Our target is a TetR family transcriptional regulator from Corynebacterium, and our binder is a nanobody of 123 residues.

Here is the target: MNAQQVHQATARNLTRDVTLYAEATDLVETVAAASVACVRRSTVVRRLSEGSLPFAGRIAWLEQQWEGLRLLRDCPLVPAPVRELLVVGTRRIAVALDRAHAGARWRDRHVTMPSMLTFRRHVTGLKDQGDVLGLTAQACVRLLCSGVGTGVTGADLSSRPVVELWDLLCSLVGDDEDLERLSEELSAGLLMVMQHGSDVCRIYQDSTPDESCAVTVATIRAALK

And here is the starting design: EVQLLESGGGEVQPGGSLRLSCAASGFAVSKARMSWYRQAPGKQREWVSIIINDVDMVYAESVKGRFTISRDNAKNTLYLQMSSLRAEDTAVYYCARNRTLSSIYDESSVDYWGQGTLVTVKP

Here is the predicted structure of the unmutated complex.
Amino acid sequence: MNAQQVHQATARNLTRDVTLYAEATDLVETVAAASVACVRRSTVVRRLSEGSLPFAGRIAWLEQQWEGLRLLRDCPLVPAPVRELLVVGTRRIAVALDRAHAGARWRDRHVTMPSMLTFRRHVTGLKDQGDVLGLTAQACVRLLCSGVGTGVTGADLSSRPVVELWDLLCSLVGDDEDLERLSEELSAGLLMVMQHGSDVCRIYQDSTPDESCAVTVATIRAALK
Amino acid sequence: EVQLLESGGGEVQPGGSLRLSCAASGFAVSKARMSWYRQAPGKQREWVSIIINDVDMVYAESVKGRFTISRDNAKNTLYLQMSSLRAEDTAVYYCARNRTLSSIYDESSVDYWGQGTLVTVKP
Repeated sequence: MNAQQVHQATARNLTRDVTLYAEATDLVETVAAASVACVRRSTVVRRLSEGSLPFAGRIAWLEQQWEGLRLLRDCPLVPAPVRELLVVGTRRIAVALDRAHAGARWRDRHVTMPSMLTFRRHVTGLKDQGDVLGLTAQACVRLLCSGVGTGVTGADLSSRPVVELWDLLCSLVGDDEDLERLSEELSAGLLMVMQHGSDVCRIYQDSTPDESCAVTVATIRAALK
Repeated sequence: EVQLLESGGGEVQPGGSLRLSCAASGFAVSKARMSWYRQAPGKQREWVSIIINDVDMVYAESVKGRFTISRDNAKNTLYLQMSSLRAEDTAVYYCARNRTLSSIYDESSVDYWGQGTLVTVKP
């Protein structure tokens, strides 16, 4: 390759890098918007808002969100800025769960949904491959979805930490293969979060409204805000 | 053209220290994800450490707490500070640039390799 061809190849590579970042930004924004819409319209969130999800089901939903965030928080391959938000998110959900369990231990005893077992295996696979991009993508989706679906993590589309997560995630994309991988992982992450809600709704179908425990209900609703 | 040139290898006694350097040209180290890999005699090349940016470094479990990856962006140079060296650390150490972060344990994640520098820990 002569010097002119090397210059032209270098210029194309720099243009591709700018285009890759723009494509990654478009993808993340699209998935973020889809995630918000999907979680808000989900059966679990609808039943929470209607009061037709029994107390045990509301607790089980928070426990799945806590466990999903915890698995990624405990993963050293996840970049430090993302891990910091996972720490905050797990702590906020844990405060709500501590109140809901009235001091009883729950971390070792909480119900684990079938879809959470699938997620645990998926995270183990990402860790075993050294998949920094995939683990970070999973963390970003879960921080957003738990913020929307529970209201306790403070992660929403407009908050500064969430915007910084998107920029970080986009900065991890190095080529077209990474972009495809990011798309696949973000989509899989949203699907698995939706499956957690479906599992909760399937297991807790018999809805006798538990309005007799006003303190506990008020605590959960405050934590969801 | 991208080039990576390692230096700083040599012989050391157990418990000793070495600092490896990797001079990069043809790209900015500050804009890249850079790793160290090593290959012991008769073994497959294995990942040792990666620096993703100035605050995010990750280490293989076998070297955590003993090795430190760093870079000097003004000198366009990657470093590996090795301490508490053991016989099992004997290997050729390679500087590498990672094109992808989706498989850092796999050599296919690397688009450019250095020539390697030998580290020997004598019994």

The site combines helices and loops from three stretches of the target. One runs from Pro76 to Pro81 and is largely nonpolar. Another, Lys127 to Leu133, has polar residues around Gly130, followed by Val132 and Leu133. The third includes Leu172, the acidic trio Asp175, Glu177 and Asp178, and Arg181. I number each chain sequentially, so these aren't standard antibody numbers.

Nothing here is measured in a lab: the structures and the verdict on each change are computer predictions. Each trial is compared with the best design so far, which I'll call the template.

We begin in CDR1 with R33Y, which I'd call neutral for predicted binding. The binder's Arg33 only grazes the target's Ser171, Leu172, Gly174 and Asp178. Tyrosine adds a hydrogen bond to the Ser171 backbone, but the binder's Leu101 loses its packing against Leu172. Perhaps the two cancel. We keep the template.

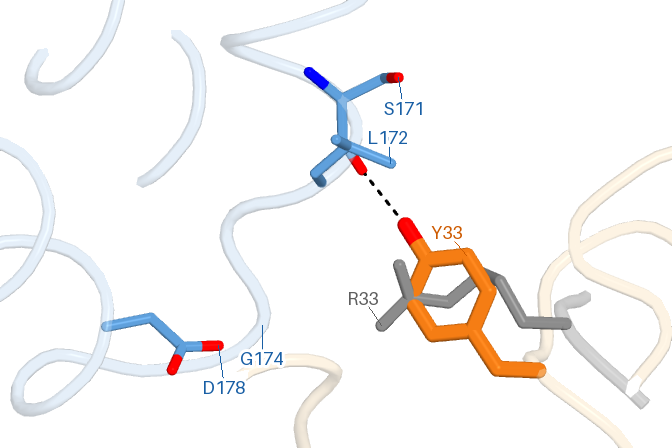
R33Y beside target Ser171, Leu172, Gly174 and Asp178, with the old side chain gray, the new one orange and target residues blue. Each close-up shows one of several predicted models, with close polar atoms joined by dashes; the text goes by what most predictions agree on, which may be fewer bonds.

Next is R99H, in CDR3, and my guess from the prediction is that it weakens binding. Arg99 forms salt bridges with the target's Asp175 and Glu177, whereas histidine offers just a hydrogen bond to Asp175. A shorter, mostly uncharged side chain probably serves this acidic patch less well, so arginine stays.

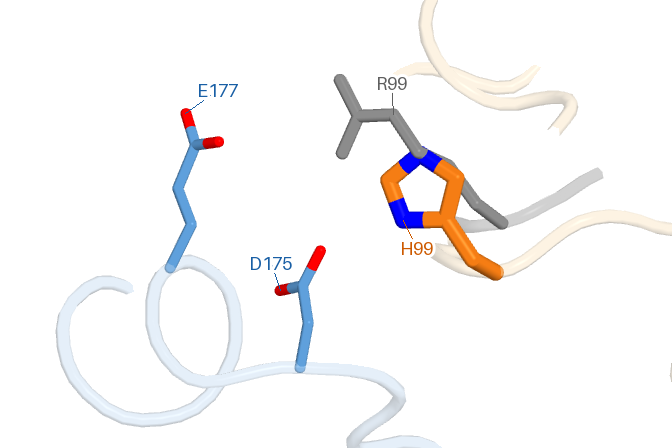
R99H with target Asp175 and Glu177.

When Y105R is applied, further along CDR3, the modelled hold on the target should weaken sharply. Tyr105 lies against the target's Asp128, Gln129 and Gly130. Arginine makes hydrogen bonds to the backbone of Lys127 and Gln129 but gives up the packing on Asp128. CDR2 shifts too, with Asp56 trading the target's Pro79 and Ala80 for Pro81. The new bonds apparently can't make up for the ring's fit.

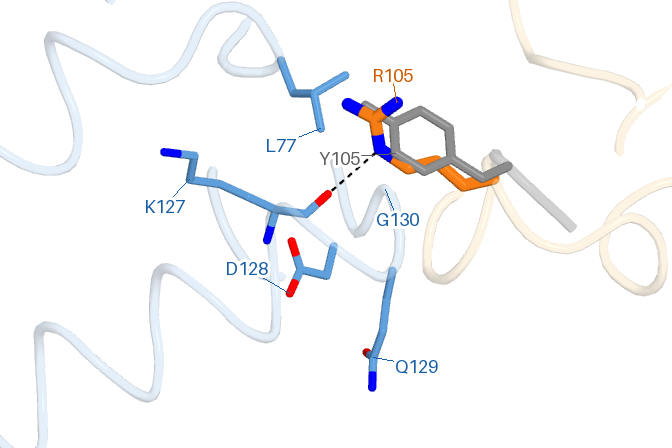
Y105R with target Leu77 and Lys127 through Gly130.

Now Y105W, at the same position. Predicted affinity after this change: greatly reduced. Where tyrosine rests on the target's Asp128 to Gly130, the tryptophan variant yields no reliable complex, so I have no new contacts to describe. Being aromatic seems not to be enough.

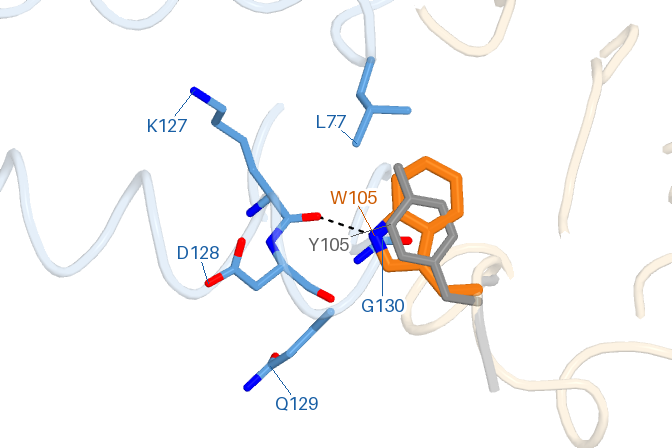
Y105W with target Leu77 and Lys127 through Gly130.

In silico, S102D should lower affinity a great deal. Ser102, in CDR3, sits loosely near several target residues, including Asp131, Asp178 and Arg181. The aspartate variant can't be placed with confidence, so repulsion from the nearby acids is only my inference.

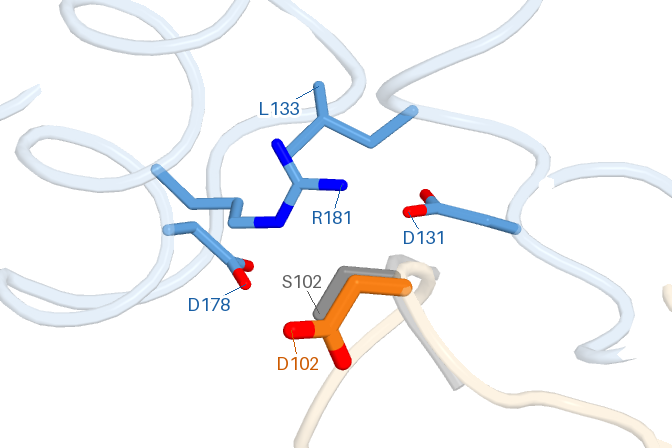
S102D with target Asp131, Leu133, Asp178 and Arg181.

Next door, I'd call L101R a heavy loser for predicted binding. The binder's Leu101 pairs its backbone with the target's Val132 and Leu133, and nestles against Val132 and Leu172. With arginine, no convincing binding mode emerges, plausibly because a charge is costly in such a greasy spot.

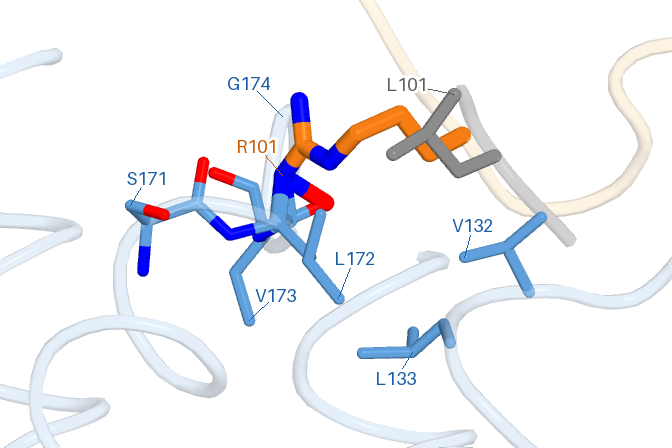
L101R with target Val132, Leu133 and Ser171 through Gly174.

For T100N, my guess, going by the computation, is weaker binding. Thr100, also in CDR3, hydrogen bonds to the target's Asp178, while asparagine merely brushes the acidic trio. The binder's Ile52 picks up contact with the target's Leu172, but that doesn't seem to repay the lost bond.

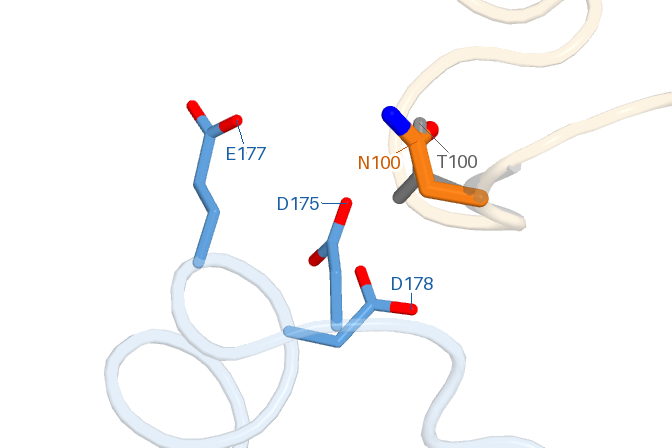
T100N with target Asp175, Glu177 and Asp178.

When S103Q is applied, predicted binding should persist essentially unchanged. Serine and glutamine at this CDR3 position both just skim the target's Gln129, Gly130 and Asp131, so the extra length finds no new partner. Our template is still the starting design.

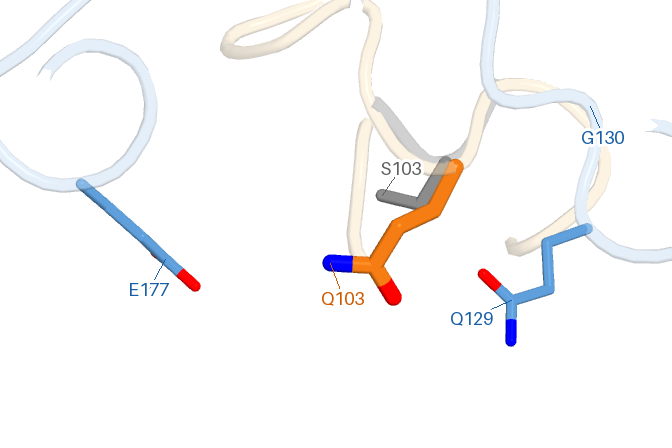
S103Q with target Gln129, Gly130 and Glu177.

Now S102R. Expected affinity after this change: improved. Where serine makes only glancing contact, arginine forms salt bridges with the target's Asp175, Glu177 and Asp178, and lies along Glu177, Asp178 and Arg181. Reach and positive charge appear to suit this cluster, which also fits the poor result with aspartate. This variant becomes the template.

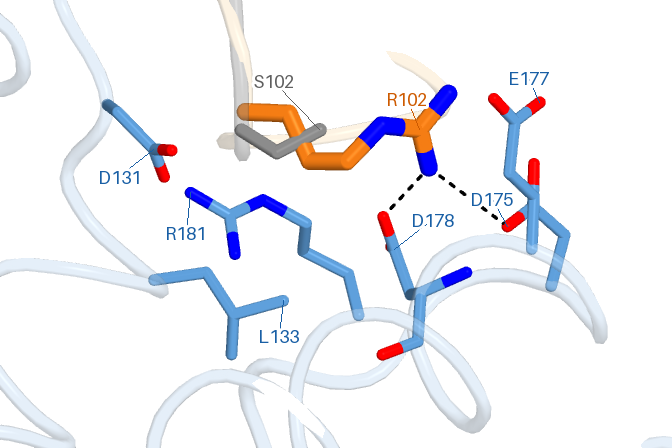
S102R with target Asp131, Leu133, Asp175, Glu177, Asp178 and Arg181.

The next trial combines L101Y and R102H, and in silico the pair should lower affinity substantially. Tyr101 keeps leucine's backbone bonds and its contact with the target's Leu172, but no longer packs against Val132. His102 touches the target's Leu133, Glu177 and Arg181, with a hydrogen bond to Glu177 in place of arginine's salt bridges. The binder's Arg99 gains a bridge to Glu177, without rescuing the design. Either change, or both, could be responsible, and we carry neither forward.

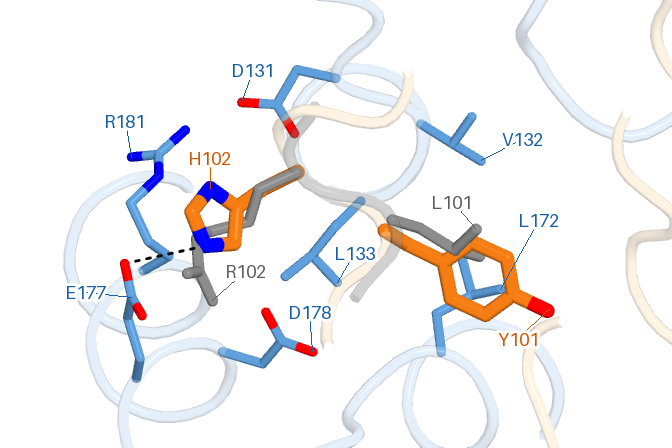
L101Y and R102H with target residues including Val132, Leu133, Leu172, Glu177 and Arg181.

I'd call T100Y a big loser for modelled binding. Threonine's hydrogen bond to the target's Asp178 goes, and tyrosine hardly engages Asp175 or Asp178. The binder's Arg102 also stops packing against Asp178. Both replacements for Thr100 lose the same bond, which suggests that its small side chain puts a hydroxyl just where it's useful.

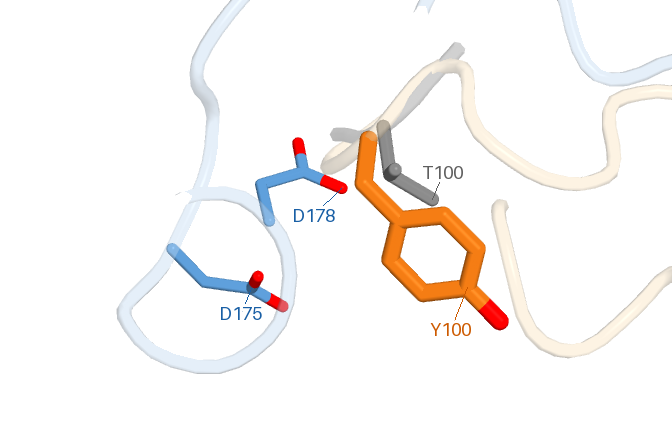
T100Y with target Asp175 and Asp178.

My guess for I104N, following the prediction, is that it weakens binding severely. Ile104, in CDR3, makes a backbone hydrogen bond with the target's Gly130 and presses against Gly130 and Val132. The asparagine variant has no trustworthy placement. It could in principle make the same backbone bond, so I suspect the nonpolar side chain is what's missed.

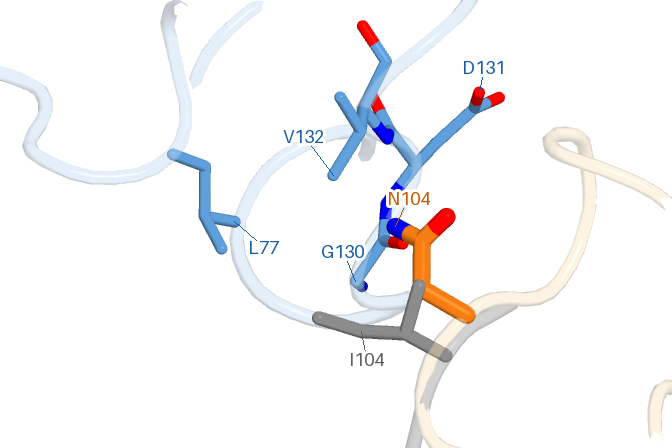
I104N, laid onto the earlier design's pose, with target Leu77, Gly130, Asp131 and Val132.

When Y105T is applied, the computed grip on the target should loosen markedly. Threonine hydrogen bonds to the backbone of the target's Gln129, but tyrosine's packing across Asp128 to Gly130 disappears. A charged, a larger and a smaller residue all fare poorly here, so tyrosine's particular shape probably matters.

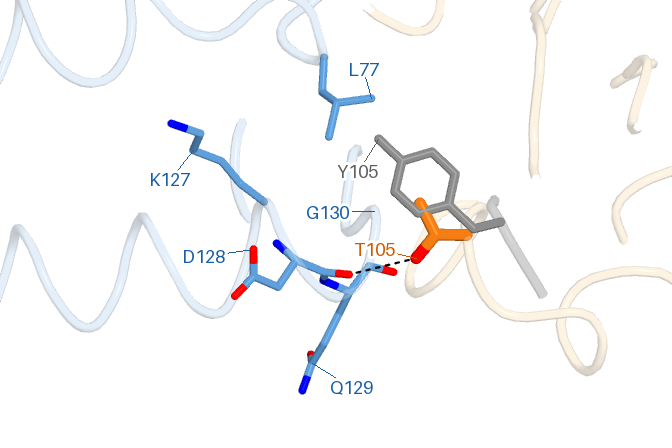
Y105T with target Leu77 and Lys127 through Gly130.

Then comes R102N. Predicted affinity after this one: much reduced. The salt bridges to the acidic trio vanish, leaving asparagine against the target's Arg181. Elsewhere, the binder's Arg33, Trp47 and Ile52 gain contacts, while its Asp56 loses the bond to target Ala80 and its Leu101 loses packing on target Val132. This again points to a long, positive side chain, and Arg102 stays.

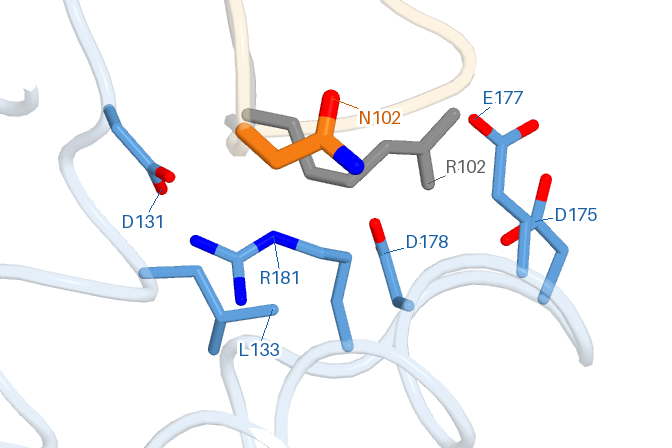
R102N with target Asp131, Leu133, Asp175, Glu177, Asp178 and Arg181.

In silico, S103N should raise affinity for the target. Yet asparagine, like serine, only brushes the target's Gln129, Gly130 and Asp131, so the contacts don't explain the gain. Asn103 joins Arg102 in the template.

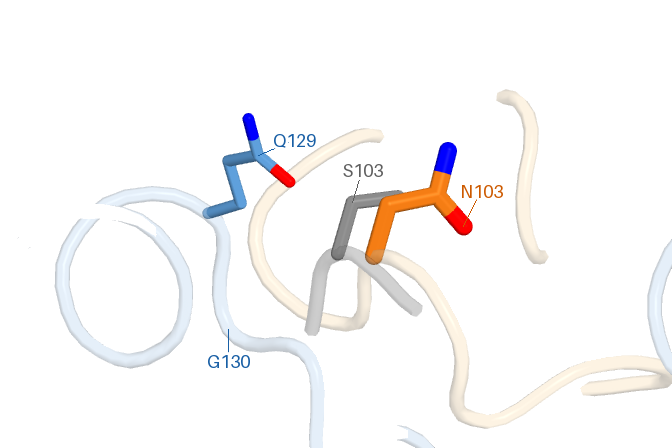
S103N with target Gln129 and Gly130.

Now take R33W in CDR1 together with V58Y in CDR2, a pair I'd call a winner for predicted binding. Arg33 scarcely reaches the target, whereas tryptophan settles against its Leu172 and Gly174. Tyr58 rests on the target's Leu77, as valine does. Broader rings may cover these nonpolar patches better, but neither change is tried alone, so I can't divide the credit. Both are kept.

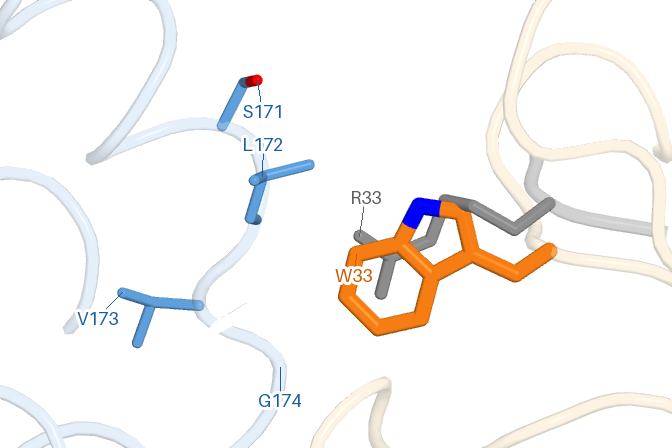
R33W with target Ser171, Leu172, Val173 and Gly174.

That gives us the best design of the series, carrying R33W, V58Y, S102R and S103N. It ranks far above the start in predicted binding, and its interface is modelled with confidence.

Here is its sequence: EVQLLESGGGEVQPGGSLRLSCAASGFAVSKAWMSWYRQAPGKQREWVSIIINDVDMYYAESVKGRFTISRDNAKNTLYLQMSSLRAEDTAVYYCARNRTLRNIYDESSVDYWGQGTLVTVKP

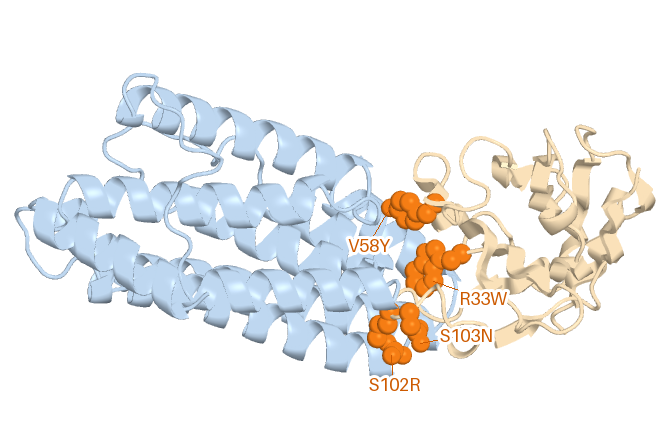
The whole final complex, target pale blue and binder pale orange, with side chains that differ from the start as orange spheres.

So what does this target want from a binder? The predictions favor an interface carried by CDR3. Toward the target's acidic trio, they favor long, positive side chains, with Arg99 bridging to Asp175 and Arg102 to Glu177 and Asp178, even though the target's Arg181 is close by. Between the binder's two arginines, Thr100 supplies a compact hydrogen bond partner. Around the target's Val132, they favor the aliphatic Leu101 and Ile104, both also bonded backbone to backbone, with Tyr105 covering the target's Asp128 to Gly130.

At the edges, they favor Trp33 and Tyr58, taken as a pair, against the target's Leu172 and Leu77, and asparagine at binder position 103, for reasons the contacts don't reveal. And they advise against shorter, neutral replacements for either arginine, an acid at 102, charged or polar residues in place of Leu101 or Ile104, and changes that cost Thr100 its hydrogen bond or Tyr105 its fit.